# Reading a nanobody interface, change by change

The starting design is a 121-residue nanobody set against an HTH cro/C1-type domain-containing protein from Campylobacterales.

Starting nanobody: QVQLVESGGGSVQAGGSLRLSCAASGVNSDNFVMGWFRQAPGKQREFVAAILANERNKYYADSVKGRFTITRDNAKNTMYLQMDSLKPEDTAVYYCNAIDVSLDSPDGRYWGQGTQVTVSS

Target: MTRKDLINKIQTRRKKLNITIENLSKISHIGTRTLNRFLSGDDVKLSTIEKITQTLGLDFAGNEVVKLKDLMEKRANKKAIFLASLVQGTSSLEMQGLDKDGIENIISNFKQELLNGQYKDKLWVA

This is the structural model for those sequences.
Amino acid sequence: MTRKDLINKIQTRRKKLNITIENLSKISHIGTRTLNRFLSGDDVKLSTIEKITQTLGLDFAGNEVVKLKDLMEKRANKKAIFLASLVQGTSSLEMQGLDKDGIENIISNFKQELLNGQYKDKLWVA
Amino acid sequence: QVQLVESGGGSVQAGGSLRLSCAASGVNSDNFVMGWFRQAPGKQREFVAAILANERNKYYADSVKGRFTITRDNAKNTMYLQMDSLKPEDTAVYYCNAIDVSLDSPDGRYWGQGTQVTVSS
Repeated sequence: MTRKDLINKIQTRRKKLNITIENLSKISHIGTRTLNRFLSGDDVKLSTIEKITQTLGLDFAGNEVVKLKDLMEKRANKKAIFLASLVQGTSSLEMQGLDKDGIENIISNFKQELLNGQYKDKLWVA
Repeated sequence: QVQLVESGGGSVQAGGSLRLSCAASGVNSDNFVMGWFRQAPGKQREFVAAILANERNKYYADSVKGRFTITRDNAKNTMYLQMDSLKPEDTAVYYCNAIDVSLDSPDGRYWGQGTQVTVSS
């Protein structure tokens, strides 16, 4: 396993997930400059590589640890919960929104739209 | 830039009806959830209703279910709130709200300046 082989596996995985360099940078909490340096073959900290591989569901050898479908499901769920919180204006006063069934319904609808519907191209936008 | 302008507020007797409008500009209808919040004097702003970009999925606070109807016309970038069977408790400033679903940030959330609704006994 070479660093070039890992970079190629990361790029293949990123492209399969349809994640731009900009959005990978935001989701993994790595500066765009640092991410581009790594992808071009420059030395970076091991912790930087760890953040990238964990975001993509890969180990340090670039092998799949989280199936592609499960990774997308986790991302859709996280983003759907966040969007639902904005819609109902959730605050420290939890009595001011939708009931539990309504919250679950709007989260489910956002998740479906992010995975299979009109927001599919927004799944990995951060 | 996103701008939201409410209209249709006013004074009405209990049991009456009003229809609020929210004209949006700078909005791609496909990417925005729209909704209404209200704030009564001395109270925190509270959720009233929301409608997804598909114009079909609608959500209401329990206090307004069966009395209020949210709709949107994506061709006109305009959202409406039909308020029937109004009660004095509905008295508030009503705010139009829009959320850019493409963003993973509170920065994609926009507000209008509000329109006053007053319901007298």

Numbering runs sequentially along each chain, without an antibody scheme. All structures and binding effects here are computed, and none has been measured.

The binder's CDR3 lies along a target helix, reaching its Arg75, Lys79, Phe82, Leu83, Leu86 and Val87. CDR2 meets target Asn105, Ile106, Asn109 and Phe110, while two framework phenylalanines rest around target Gln88. Each trial alters the parent sequence, meaning the best design so far.

## 1. What does p.Ser29Ala/p.Asp30Phe/p.Ser102Gly do?

It is predicted to improve binding, and becomes the parent sequence. In CDR1, binder position 29 stays off the target and position 30 only grazes it. In CDR3, Gly102 gives up serine's backbone hydrogen bond to target Lys79.

The gain may be indirect: binder Asn31 now meets target Lys122, and backbone hydrogen bonds form to target Met95 and Tyr119, although binder Tyr59 loses its bond to target Asn105.

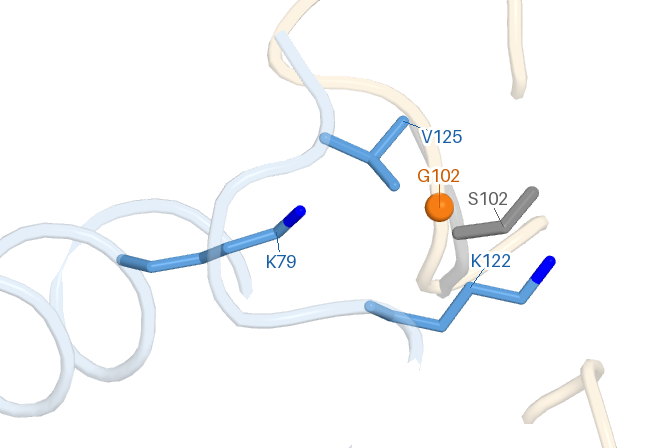
p.Ser102Gly near target Lys79, Lys122 and Val125, with the old side chain gray, the new orange and target residues blue. The close-ups each come from a single predicted structure, whose polar contacts are dashed; the text counts only contacts that most of the models share.

## 2. How does p.Val101Leu/p.Leu103Val/p.Ser105Gly fare?

Predicted binding is reduced. Binder Leu101 keeps valine's contacts with target Leu83 and Tyr119, but loses those with Lys122 and the backbone hydrogen bond to Lys79. The other two CDR3 positions remain marginal. The longer leucine may displace the loop, and binder Arg109 also loses a salt bridge to target Glu94.

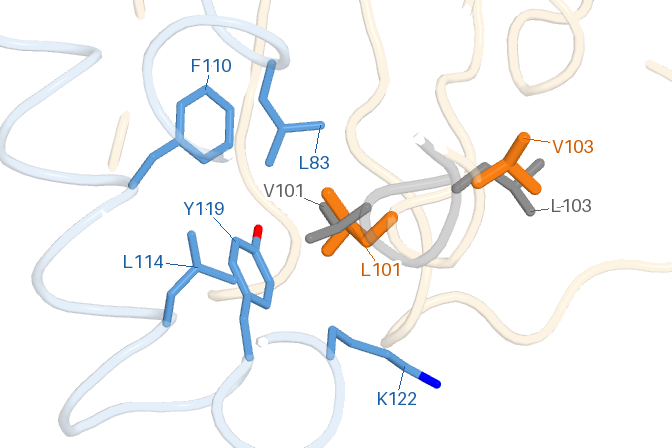
p.Val101Leu/p.Leu103Val beside target Leu83, Tyr119 and Lys122.

## 3. What follows from p.Phe30Gln/p.Gly102Asp?

Predicted binding falls sharply. Binder Asp102 gains a salt bridge with target Lys122, while Gln30 only brushes target Tyr119. However, binder Asn31 leaves that lysine, and backbone hydrogen bonds to target Lys79 and Tyr119 disappear. The new charge pair seems not to repay these losses.

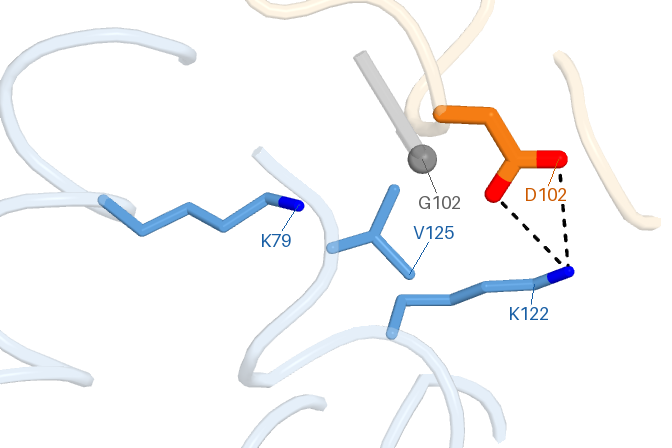
p.Gly102Asp with target Lys79, Lys122 and Val125.

## 4. What happens with p.Ala50Gly/p.Gly102Val/p.Leu103Asn?

This set is predicted to impair binding severely, and the nanobody has no reliable placement. All three binder positions touch the target only lightly in the parent sequence. Branched valine might crowd the CDR3 backbone near target Lys79, but no contacts are available to test that idea.

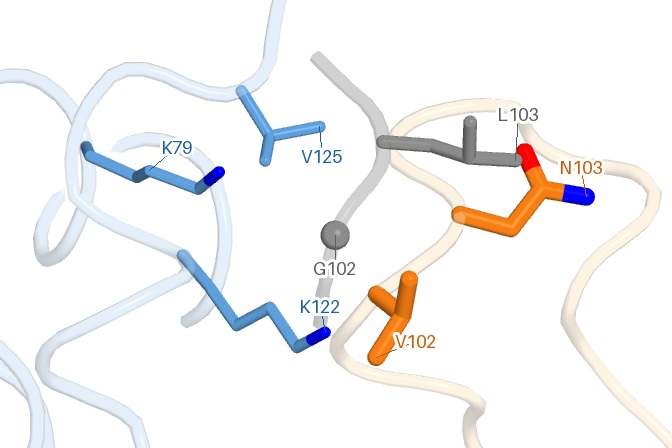
p.Gly102Val/p.Leu103Asn near target Lys79, Lys122 and Val125.

## 5. Where does p.Asn31Asp/p.Asp104Tyr lead?

Predicted binding is improved, and both changes carry forward. Binder Tyr104 trades aspartate's salt bridges with target Arg75 and Lys79 for packing against both. It keeps target Ala126, adds Phe82 and hydrogen-bonds to the Lys78 backbone. An aromatic ring can lie against the long carbon stems of basic residues, which may explain the gain.

Meanwhile, binder Asp31 loosens the contact with target Lys122, and Tyr59 regains its bond to target Asn105.

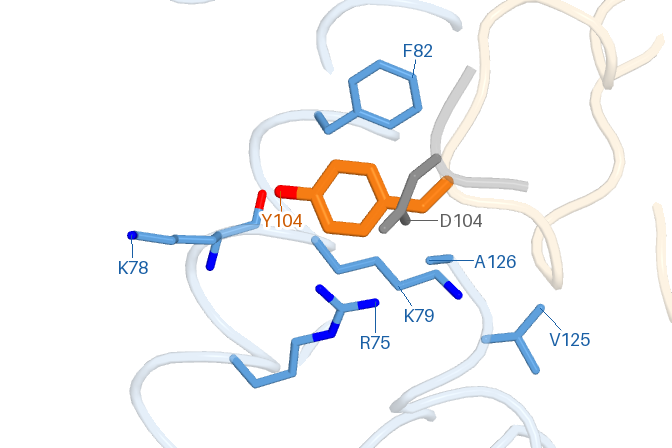
p.Asp104Tyr among target Arg75, Lys78, Lys79, Phe82 and Ala126.

## 6. What comes of p.Asp31Arg/p.Gly102Gln/p.Leu103Val?

These changes are predicted to impair binding. Binder Gln102 reaches target Lys122 but lacks the backbone hydrogen bond to Lys79 that glycine makes in this parent sequence. Binder Arg31 and Val103 make little or no contact, and Tyr104 slips off target Arg75. Added bulk at 102 may unsettle the loop.

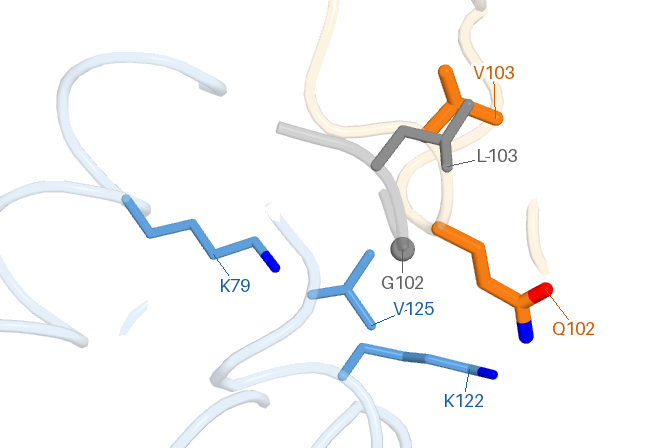
p.Gly102Gln/p.Leu103Val beside target Lys79, Lys122 and Val125.

## 7. What is the effect of p.Leu52Lys/p.Arg109Lys?

Predicted binding weakens. In CDR2, Lys52 forms a salt bridge with target Glu113 and still touches Phe110, but gives up leucine's contacts with Ile106 and Asn109. Binder Tyr59 also loses its hydrogen bond. Since binder Lys109 preserves arginine's contacts with target Leu86, lost CDR2 packing is the likelier cause.

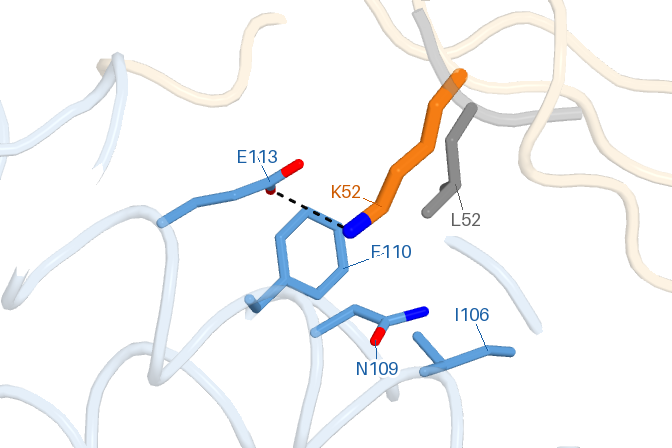
p.Leu52Lys facing target Ile106, Asn109, Phe110 and Glu113.

## 8. How does p.Ala50Phe/p.Tyr59Phe/p.Arg109Phe compare?

It is predicted to impair binding greatly. Binder Phe50 adds packing against target Val87 and Phe110. Yet Phe59, lacking a hydroxyl, cannot hydrogen-bond to target Asn105 and also leaves Leu98. Binder Phe109 loses arginine's bond to the target Leu86 backbone. Framework contacts thin out too, suggesting that the extra bulk pushes that face away.

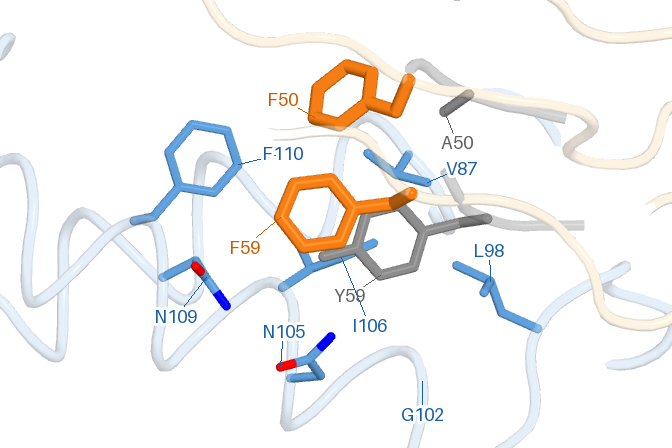
p.Ala50Phe/p.Tyr59Phe with target Val87, Leu98, Asn105 and Phe110.

## 9. What does p.Met34Leu/p.Asn54Asp/p.Gly102Ala bring?

Predicted binding improves, giving a new parent sequence. Binder positions 34 and 54 have no lasting target contact before or after. Ala102 keeps the backbone hydrogen bond to target Lys79 and adds packing against Lys122, while binder Tyr104 gains a backbone bond with target Ala126. A methyl group may fill the space and steady the loop, though the other changes could contribute indirectly.

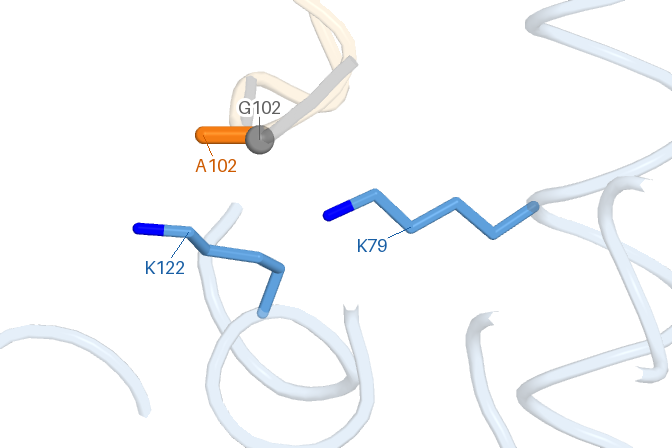
p.Gly102Ala with target Lys79 and Lys122.

## 10. What happens with p.Phe30Asp/p.Asp31Met/p.Tyr59Phe?

Predicted binding is much reduced. Binder Met31 gains packing on target Tyr119 and Lys122, but Asp30 lacks the backbone hydrogen bond that Phe30 now makes to Tyr119. Binder Phe59 again loses target Leu98 and the bond to Asn105. The repeat suggests that the tyrosine hydroxyl matters, without isolating it.

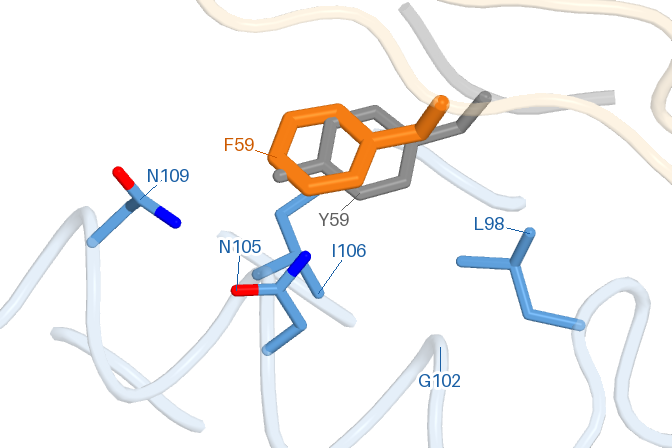
p.Tyr59Phe near target Leu98, Asn105, Ile106 and Asn109.

## 11. How does p.Val33Arg/p.Ile99Val/p.Val101Ile fare?

Predicted binding drops steeply, and no dependable pose emerges. In the parent sequence, these three binder residues cover a largely hydrophobic patch formed by target Leu86, Val87, Phe110 and Tyr119. Forcing arginine's charge into that patch is a plausible cause, although the two subtler CDR3 changes cannot be excluded.

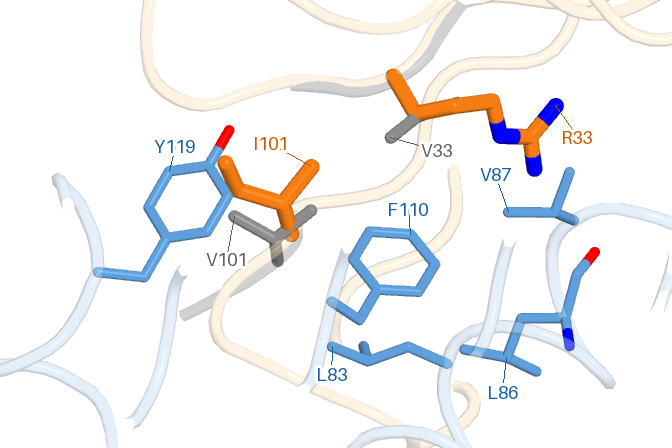
p.Val33Arg/p.Val101Ile laid onto the parent sequence's pose, near target Val87, Phe110 and Tyr119.

## 12. What follows from p.Ile99Leu/p.Ala102Gly/p.Tyr104Trp?

The combination is predicted to impair binding markedly. Binder Leu99 keeps target Leu86 and Val87, but Gly102 loses the bond to target Lys79. As the pose shifts, binder Trp104 leaves target Arg75, Lys78 and Ala126 and reaches toward Leu83, Leu114, Tyr119 and Lys122. The larger ring may not fit tyrosine's site.

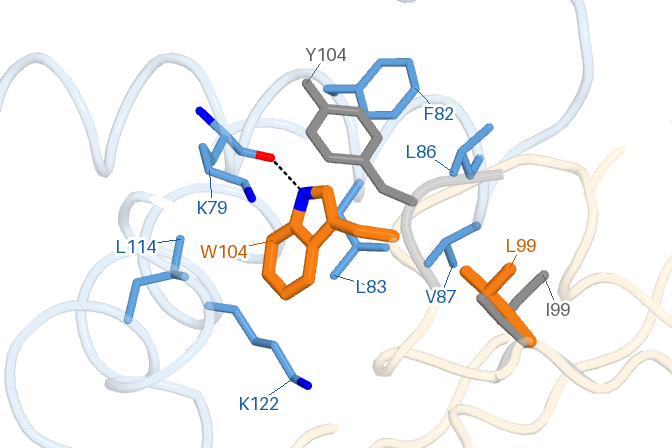
p.Ile99Leu/p.Tyr104Trp with the old binder laid onto the new pose, near target Lys79, Phe82, Leu86 and Leu114.

## 13. What does p.Tyr104Met/p.Ser105Trp do?

Predicted binding is greatly reduced. Binder Met104 retains target Lys79 and Phe82, but loses Arg75, Ala126 and both hydrogen bonds. Binder Trp105, like the serine it replaces, only skims the target. Hydrophobicity alone seems a poor substitute for tyrosine's ring and hydroxyl.

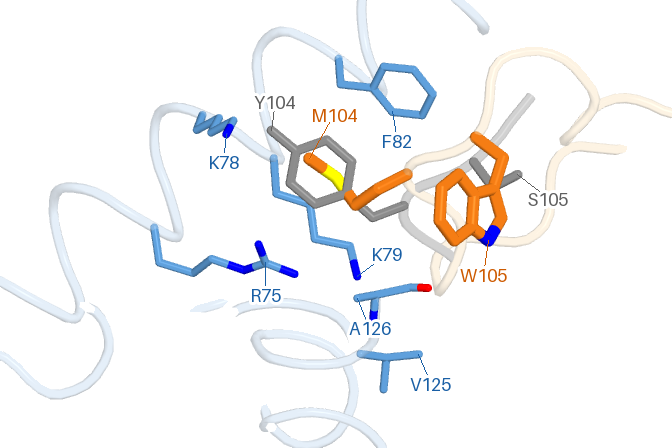
p.Tyr104Met/p.Ser105Trp beside target Arg75, Lys79, Phe82 and Ala126.

## 14. Where does p.Ala102Ser/p.Leu103Lys/p.Tyr104Asp lead?

It leads to a large loss of predicted binding. Binder Asp104 restores salt bridges with target Arg75 and Lys79, but forfeits Phe82 and tyrosine's hydrogen bonds. Binder Ser102 loses the bond to target Lys79, which passes to binder Val101. Binder Lys103 stays peripheral, though its charge may be unwelcome in this basic region.

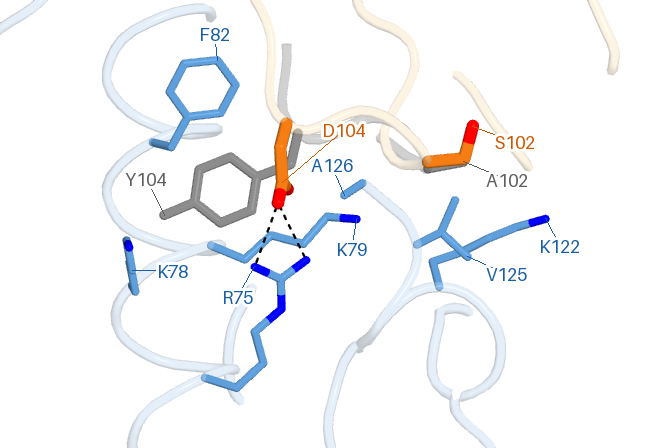
p.Ala102Ser/p.Tyr104Asp with target Arg75, Lys79, Phe82 and Lys122.

## 15. What comes of p.Tyr59Gln/p.Asp100Ser/p.Pro106Tyr?

These changes are predicted to impair binding substantially. Binder Gln59 touches target Gly102 and Ile106 but loses Leu98 and Asn105, and framework Phe47 lets go of target Gly97 and Leu98. In CDR3, Ser100 remains marginal, while Tyr106 keeps target Phe82 and adds Leu86. That extra contact apparently cannot offset the losses.

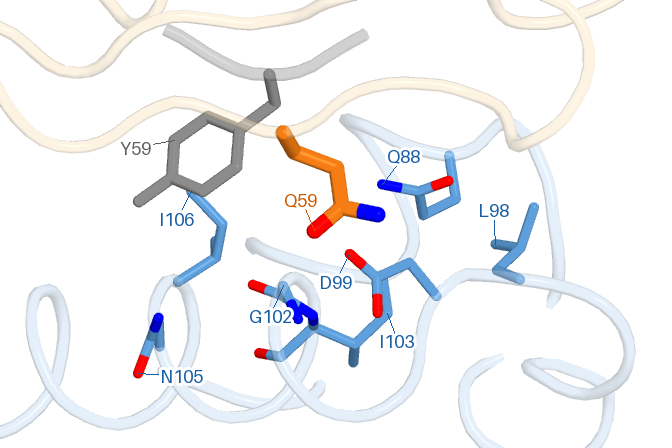
p.Tyr59Gln near target Leu98, Gly102, Asn105 and Ile106.

## What the target wants

The best design comes from trial 9 and carries p.Ser29Ala/p.Asp30Phe/p.Asn31Asp/p.Met34Leu/p.Asn54Asp/p.Ser102Ala/p.Asp104Tyr. Its predicted binding is far better than the start's, with moderate confidence in the modelled interface.

Final nanobody: QVQLVESGGGSVQAGGSLRLSCAASGVNAFDFVLGWFRQAPGKQREFVAAILADERNKYYADSVKGRFTITRDNAKNTMYLQMDSLKPEDTAVYYCNAIDVALYSPDGRYWGQGTQVTVSS

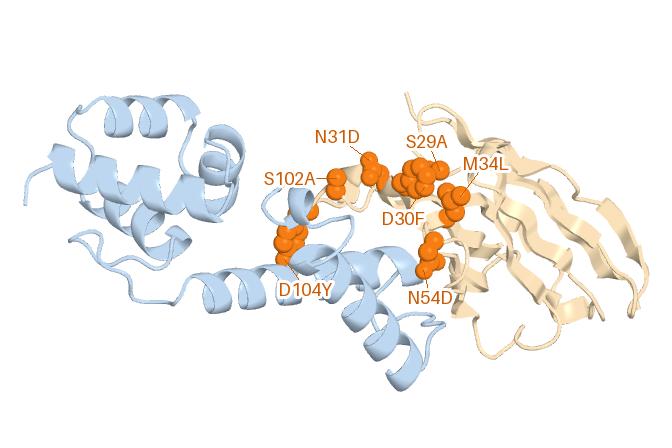
The final complex, with the target pale blue, the binder pale orange and side chains that differ from the start as orange spheres.

Because every trial combines changes, individual preferences are inferences. The predictions favor a hydrophobic center, with binder Val33, Leu52, Ile99 and Val101 covering target Leu86, Val87, Ile106, Phe110 and Tyr119. Framework Phe37 and Phe47 extend it toward target Gln88 and Leu98, and Phe30 in CDR1 bonds through its backbone to target Tyr119.

They also favor two binder tyrosines that can both pack and hydrogen-bond: Tyr59 at target Leu98 and Asn105, and Tyr104 across the helix from target Arg75 to Phe82. Binder position 102 does best with a small residue, here alanine, whose backbone reaches target Lys79.

The predictions argue against charge at binder positions 33 and 52, bulk at 102 and replacement of either tyrosine. Above all, they discourage trading established packing and backbone hydrogen bonds for a new salt bridge.